# Reshaping a minibinder against ribosomal protein S8

The surface this binder covers on ribosomal protein S8 from Ochrophyta is mostly a set of β-strands and their adjoining loops. Valines and aromatic rings form a nonpolar patch, bordered by lysines, arginines and glutamates.

Target sequence: MVNDTISDMLTRIRNGNLVNHKVVKVDYTRLNYMLTRLLKAEGFIRGYETVKKENQKYIFLYLKYYSTNPKRSVIRGIQRVSKPGLRIYVNKNQIPTIFGNQGIAILSTSNGILTSLQAKELGVGGEVICYIW

Starting binder, a helical protein of 89 residues: DEEEDLLEARRILLIYAKAQAAEDEGLSERDADRVIRRAEEGFEENKEEFVEDVREYWEGDGDDESLERLGESAMERYGLDDYIEELRQ

Predicted starting complex, target first:
Amino acid sequence: MVNDTISDMLTRIRNGNLVNHKVVKVDYTRLNYMLTRLLKAEGFIRGYETVKKENQKYIFLYLKYYSTNPKRSVIRGIQRVSKPGLRIYVNKNQIPTIFGNQGIAILSTSNGILTSLQAKELGVGGEVICYIW
Amino acid sequence: DEEEDLLEARRILLIYAKAQAAEDEGLSERDADRVIRRAEEGFEENKEEFVEDVREYWEGDGDDESLERLGESAMERYGLDDYIEELRQ
């Protein structure tokens, strides 16, 4: 679905990691940019760069891998939670805790795109966008 | 225009140089800067073929595989893989 650019971004990241690509390109949206910044801050990607080409903006993400043999991606999985037609919301008391020691939930809140930990610290709930581990 | 194409190609080259020299792969920040400088110097010496590669990328479908081929072209044209391996010694 064209208007679900977050799902498109997550799919490009997942596919890029599966084939060990160094960089993926996604369309720029405010939400994609905010998610990208959060992925970098949480250590799931090596970095990113915004590029403008004529009338459009893109984000190039530098995918992150462990130095192992065989090479293994830092992002082990991504699961889209809320989607068009089925939005999943939690209040501040329902915010999921860390998936054991393996991952995070990402929420869209009134305070922006936050990890589950950040949302809990601020005492806000929101829409659960995805899980990343 | 031609100047914008040059700036864009240079930026894309530096994106791949940064991705290859990322700190998590064992290069110091100083050595990562050296990789970036090497890419810039190489681009200044021989820019036309990579500019054409970037132009072809944007004229195509812009799919993930063509982006990966563009990055491989950047690394090969400017010898960055070999330079990074040299720095790791």

The binder's first helix lies across the strands, and its third and fourth helices add further contacts. All structures and outcomes here are computed predictions, and none has been checked by experiment. Each mutant is compared with the parent sequence, meaning the best design up to that point.

## Glutamine in place of Arg11

In the first helix, Arg11 rests against the target's Val51. Given glutamine here, the binder is predicted to bind better.

Gln11 keeps that contact and adds hydrogen bonds to the target's Glu49 and Thr50 backbone. An amide can both donate and accept hydrogen bonds, which probably suits this strand. The swap is carried forward.

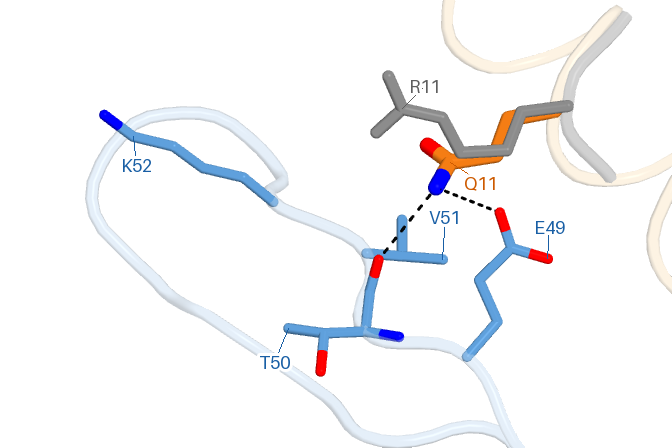
Glutamine (orange) in place of Arg11 (gray), with target residues Glu49, Thr50 and Val51 in blue. Throughout, dashed lines are the polar contacts of just the one model drawn; the text counts only contacts that most of the models share.

## Aspartate in place of Glu68

Glu68, in the fourth helix, leans on the target's His21. The aspartate mutant performs on par with the parent sequence in the predictions and is not kept.

Asp68 still reaches His21, so either length of acid seems to serve.

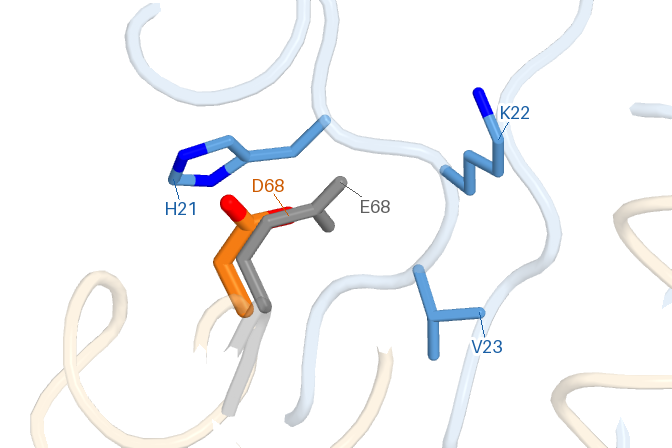
Aspartate in place of Glu68, beside target His21 and Lys22.

## Asparagine in place of Asp64 and Asp81, aspartate in place of Glu65

In the fourth helix, Asp64 forms a salt bridge with target Arg12, and Glu65 hydrogen-bonds to target His21. Asp81, in the fifth, has no lasting target contact. Modelled binding after these swaps is better than that of the parent sequence.

Asn64 settles against target Val24 and Lys25 and hydrogen-bonds to the Lys25 backbone. Asp65 only grazes His21, and Asn81 stays clear. The binder also gains a hydrogen bond from its Gly62 backbone to Lys25 and a salt bridge from its Asp5 to target Lys53. Asn64 is a plausible contributor, but its effect is not isolated. All three swaps are kept.

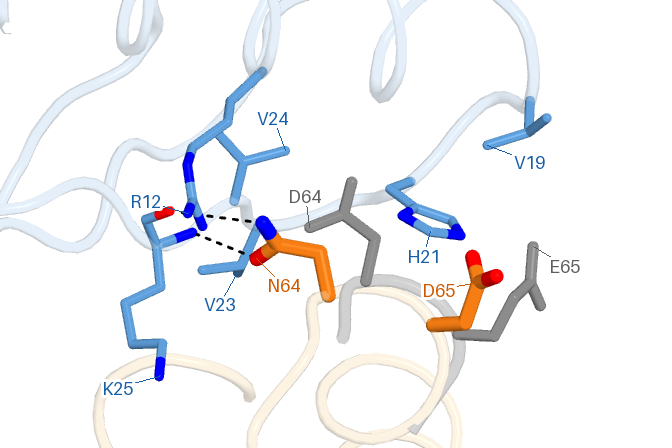
Asparagine in place of Asp64 and aspartate in place of Glu65, with target Arg12, His21, Val24 and Lys25.

## Lysine in place of Ala19

Ala19, in the first helix, sits against target Tyr62. It would seem that lysine leaves predicted affinity lower, so alanine stays.

Lys19 touches target Lys22, Val23, Tyr62 and Leu63 and hydrogen-bonds to the Leu63 backbone, while binder Glu25 loses its salt bridge to target Arg46. Fitting a long, charged chain here may cost more than the added contacts return.

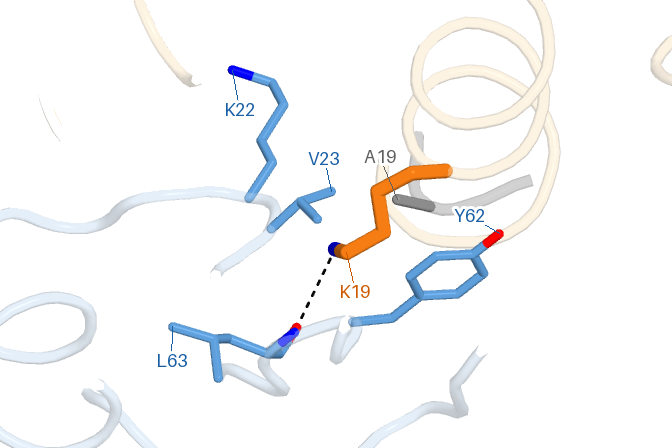
Lysine in place of Ala19, with target Lys22, Val23, Tyr62 and Leu63.

## Aspartate in place of Glu23

Glu23, late in the first helix, has no consistent partner on the target. Aspartate is expected to be neutral for binding and is not adopted.

Asp23 makes a backbone hydrogen bond to target Arg46 and a salt bridge with target Lys71. However, binder Gln11 and Glu25 lose their bonds to target Glu49 and Arg46, respectively, so gains and losses may cancel.

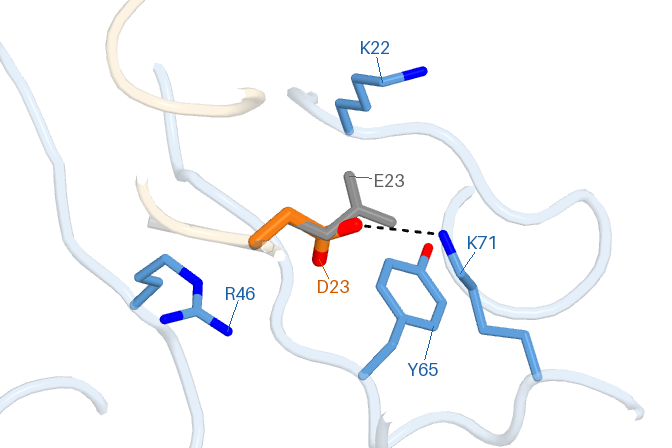
Aspartate in place of Glu23, near target Arg46 and Lys71.

## Lysine in place of Glu25

The binder's loop residue Glu25 pairs with target Arg46. With lysine here, the binder is predicted to bind no differently, and the parent sequence stands.

Lys25 merely brushes target Ser67. The lost salt bridge apparently contributes little, as is common for charge pairs exposed to water.

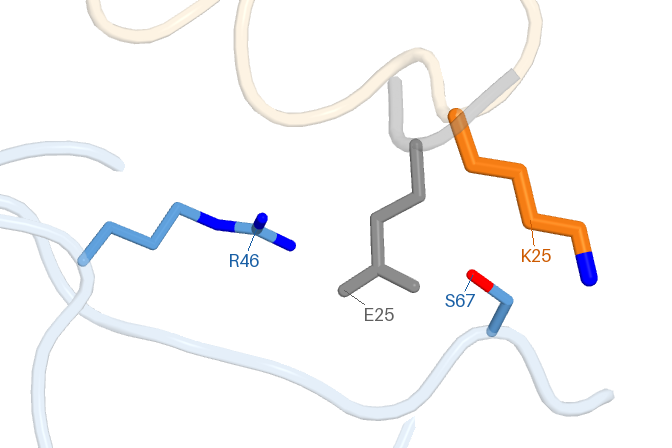
Lysine in place of Glu25, with target Arg46 and Ser67.

## Tryptophan in place of Ala22

Ala22, in the first helix, touches target Arg46. In the predictions, the tryptophan mutant outperforms the parent sequence.

Trp22 lies against both Arg46 and target Tyr62, although binder Glu25 loses its salt bridge. The broad indole ring probably helps by covering arginine and aromatic surface that a methyl group cannot span. This mutant becomes the parent sequence.

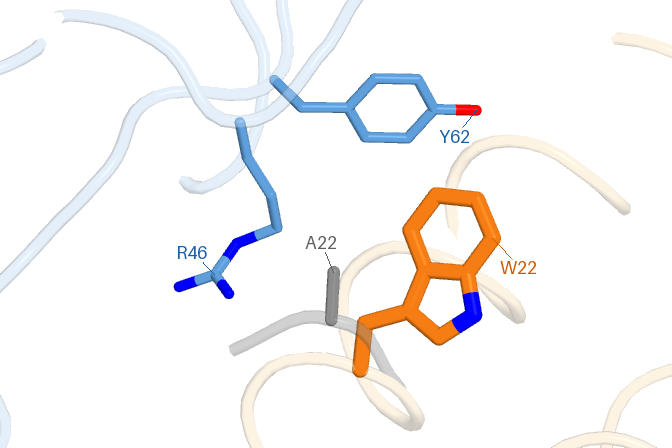
Tryptophan in place of Ala22, with target Arg46 and Tyr62.

## Lysine in place of Gln11, leucine in place of Ala19, alanine in place of Asp65

Gln11 bonds to target Glu49 and Thr50, Ala19 meets target Lys22 and Tyr62, and Asp65 skims target His21. Computed binding after these swaps is far worse than that of the parent sequence, and they are dropped.

Lys11 trades the hydrogen bonds for a salt bridge with Glu49, while Leu19 and Ala65 keep the same neighbours. Binder Ile15 loses contact with target Val23, Glu49 and Phe60. The bulkier leucine may lift the helix, though no single swap can be blamed.

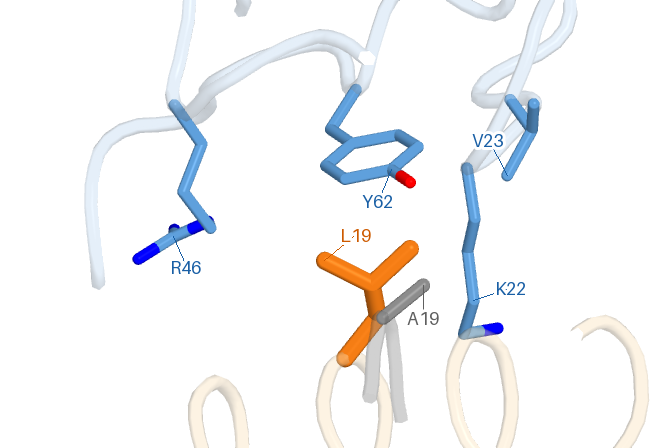
Leucine in place of Ala19, with target Lys22, Val23 and Tyr62.

## Tryptophan in place of Asn64

Asn64 lies against target Val24 and Lys25, bonding to the latter's backbone. Tryptophan appears to leave modelled affinity lower, so asparagine remains.

Trp64 rests on target Val19 and His21 instead. This packing apparently fails to make up for the lost hold on the strand.

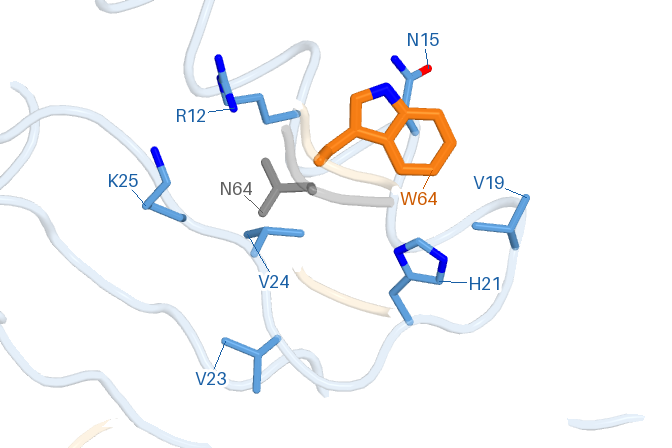
Tryptophan in place of Asn64, with target Val19, His21, Val24 and Lys25.

## Arginine in place of Glu8 and Asn64, leucine in place of Ile15

In the first helix, Glu8 pairs with target Lys53, and Ile15 nestles among target Val23, Glu49, Phe60 and Tyr62. Asn64 holds the target's Lys25 backbone. Together, the swaps are predicted to be strongly detrimental, and none is kept.

Arg8 exchanges the salt bridge for a hydrogen bond to the target's Lys52 backbone, Leu15 misses Val23, and Arg64 shifts to target Asn15 and His21. Binder Asp5 and Gln11 also lose their polar bonds. Added positive charge near a basic surface and altered branching at position 15 could both contribute.

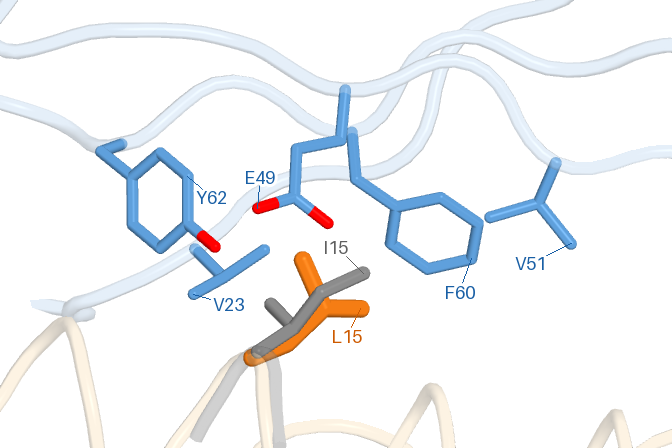
Leucine in place of Ile15, among target Val23, Glu49, Phe60 and Tyr62.

## Aspartate in place of Glu72

Glu72, in the fourth helix, makes no persistent target contact. Given aspartate, the binder is expected to bind about as well as before.

Asp72 forms a salt bridge with target Lys22, perhaps too exposed to matter. The parent sequence is unchanged.

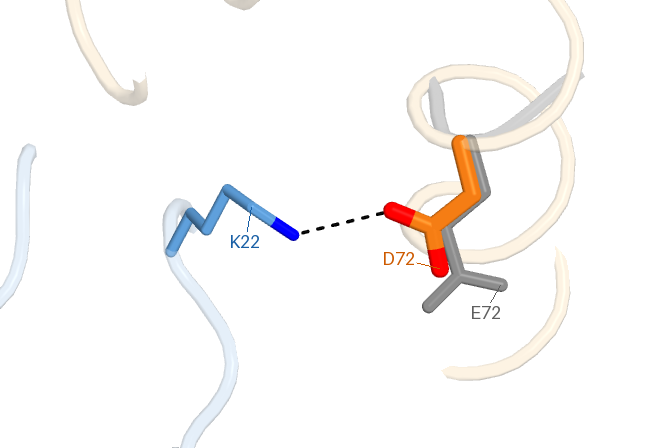
Aspartate in place of Glu72, beside target Lys22.

## Glycine in place of Ala19

Ala19 fits against target Lys22 and Tyr62. The glycine mutant is predicted to perform far worse than the parent sequence and is discarded.

Gly19 scarcely reaches Tyr62. Binder Gln11 and Ile15 lose contacts with target Glu49, and binder Asp5 loses its salt bridge. Removing the methyl group probably leaves a gap, and glycine's flexibility may also loosen the helix.

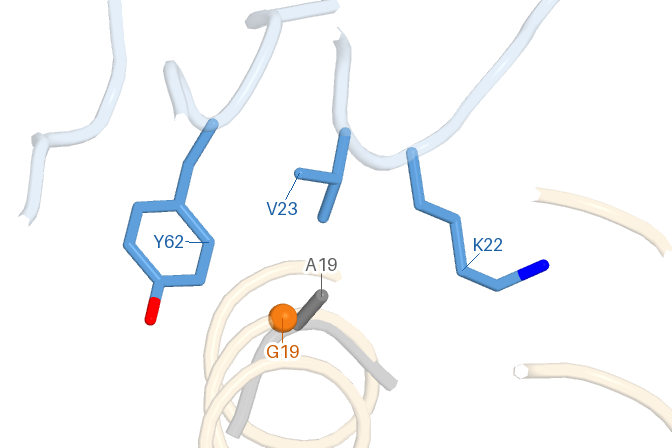
Glycine in place of Ala19, with target Lys22, Val23 and Tyr62.

## Serine in place of Ala19

This swap adds a hydroxyl to the same methyl group beside target Lys22 and Tyr62. Predicted binding is worse than that of the parent sequence, which keeps alanine.

Ser19 retains only the Tyr62 contact, and binder Gln11 loses its hydrogen bond to target Glu49. Taken with lysine and glycine, serine suggests that this site prefers a small, nonpolar side chain.

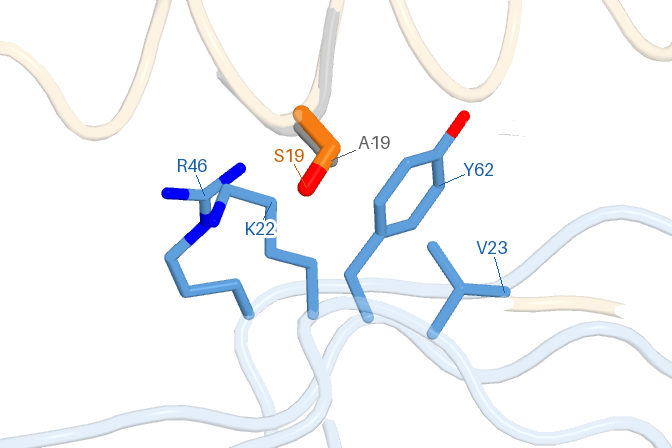
Serine in place of Ala19, with target Lys22, Val23 and Tyr62.

## Glutamate in place of Asp65

Asp65 hardly touches target His21. Restoring the original glutamate seems to leave computed affinity where it was, and aspartate stays.

Glu65 only brushes target Val19 and His21. The earlier triple swap that introduced Asp65 therefore probably owes little to this position.

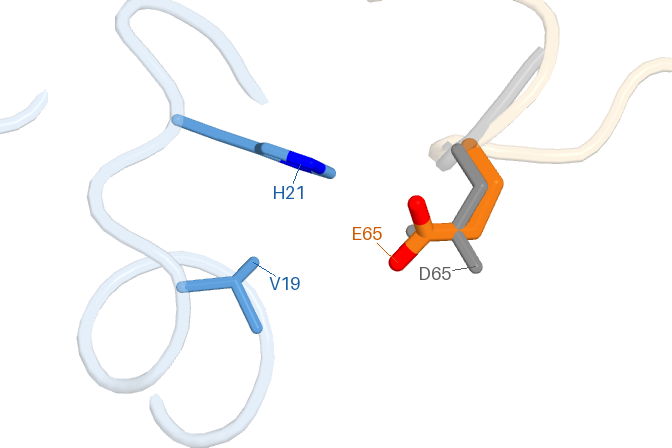
Glutamate in place of Asp65, near target Val19 and His21.

## Phenylalanine in place of Glu25

In the current parent sequence, Glu25 touches and hydrogen-bonds to target Ser67. Phenylalanine is modelled as neutral for binding and is not retained.

Phe25 lies against target Tyr66 and Ser67. As with lysine, this loop position seems tolerant of very different chemistry.

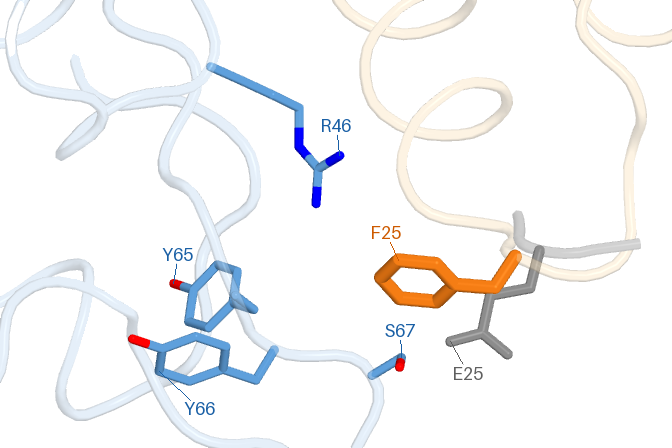
Phenylalanine in place of Glu25, with target Tyr66 and Ser67.

## Glutamine in place of Glu8, threonine in place of Ile15, glycine in place of Ala19

Glu8 pairs with target Lys53, Ile15 covers the nonpolar patch, and Ala19 meets target Lys22 and Tyr62. With these swaps, the binder is predicted to bind far worse, so they are rejected.

Gln8 loses the salt bridge, Thr15 reaches only target Val23 and Tyr62, and Gly19 just grazes Lys22. Binder Gln11 loses its hydrogen bonds too. Glycine alone already causes a large predicted loss, so the cost of the other swaps is uncertain.

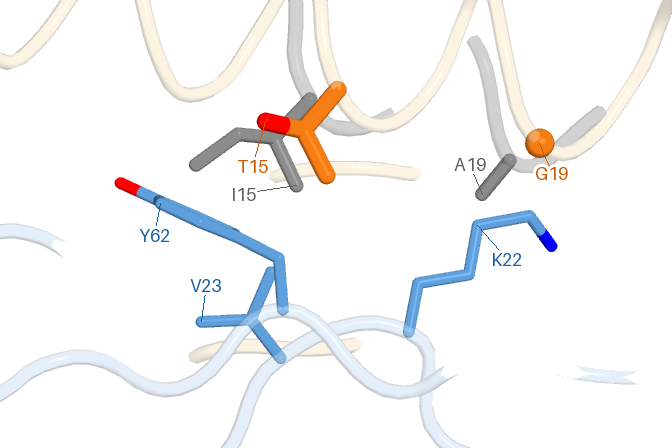
Threonine in place of Ile15 and glycine in place of Ala19, with the old binder laid onto the new pose beside target Lys22, Val23 and Tyr62.

## Serine in place of Glu4

Glu4, early in the first helix, makes only glancing contact with target Glu54. The serine mutant performs on par with the parent sequence in the model and is set aside.

Ser4 has no stable target contact, consistent with a position at the fringe of the interface.

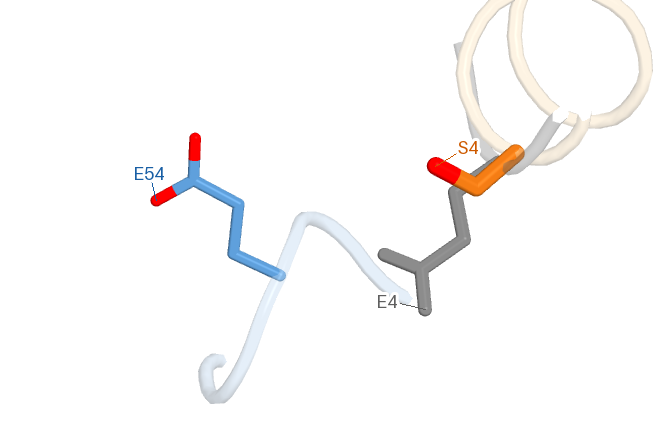
Serine in place of Glu4, near target Glu54.

## What this target wants from a binder

The best design overall: DEEEDLLEARQILLIYAKAQAWEDEGLSERDADRVIRRAEEGFEENKEEFVEDVREYWEGDGDNDSLERLGESAMERYGLNDYIEELRQ

It carries Gln11, Trp22, Asn64, Asp65 and Asn81. It is predicted to bind far better than the starting design, and its interface is modelled with confidence.

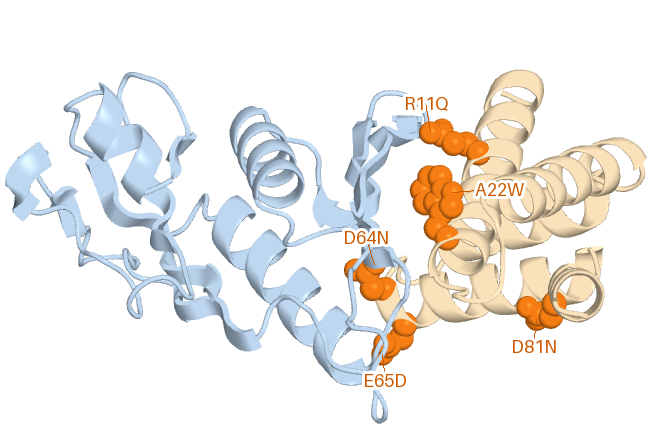
The whole final complex, with the target pale blue, the binder pale orange and side chains that differ from the start as orange spheres.

The predictions favor a first helix seated closely on the strands, with glutamine at 11 bonding to target Glu49 and Thr50, alanine at 19 against target Tyr62, and tryptophan at 22 across target Arg46 and Tyr62. Isoleucine at 15 on the nonpolar patch and glutamate at 8 beside target Lys53 also appear useful, although they are changed only in combination. In the fourth helix, the predictions favor a compact amide at 64 that reaches the target's Lys25 backbone.

They argue against glycine, serine or lysine at binder position 19, tryptophan at 64, and combinations that disturb the packing of Ile15. The swaps tried singly at binder positions 4, 23, 25, 65, 68 and 72 make little predicted difference, even when they add a salt bridge.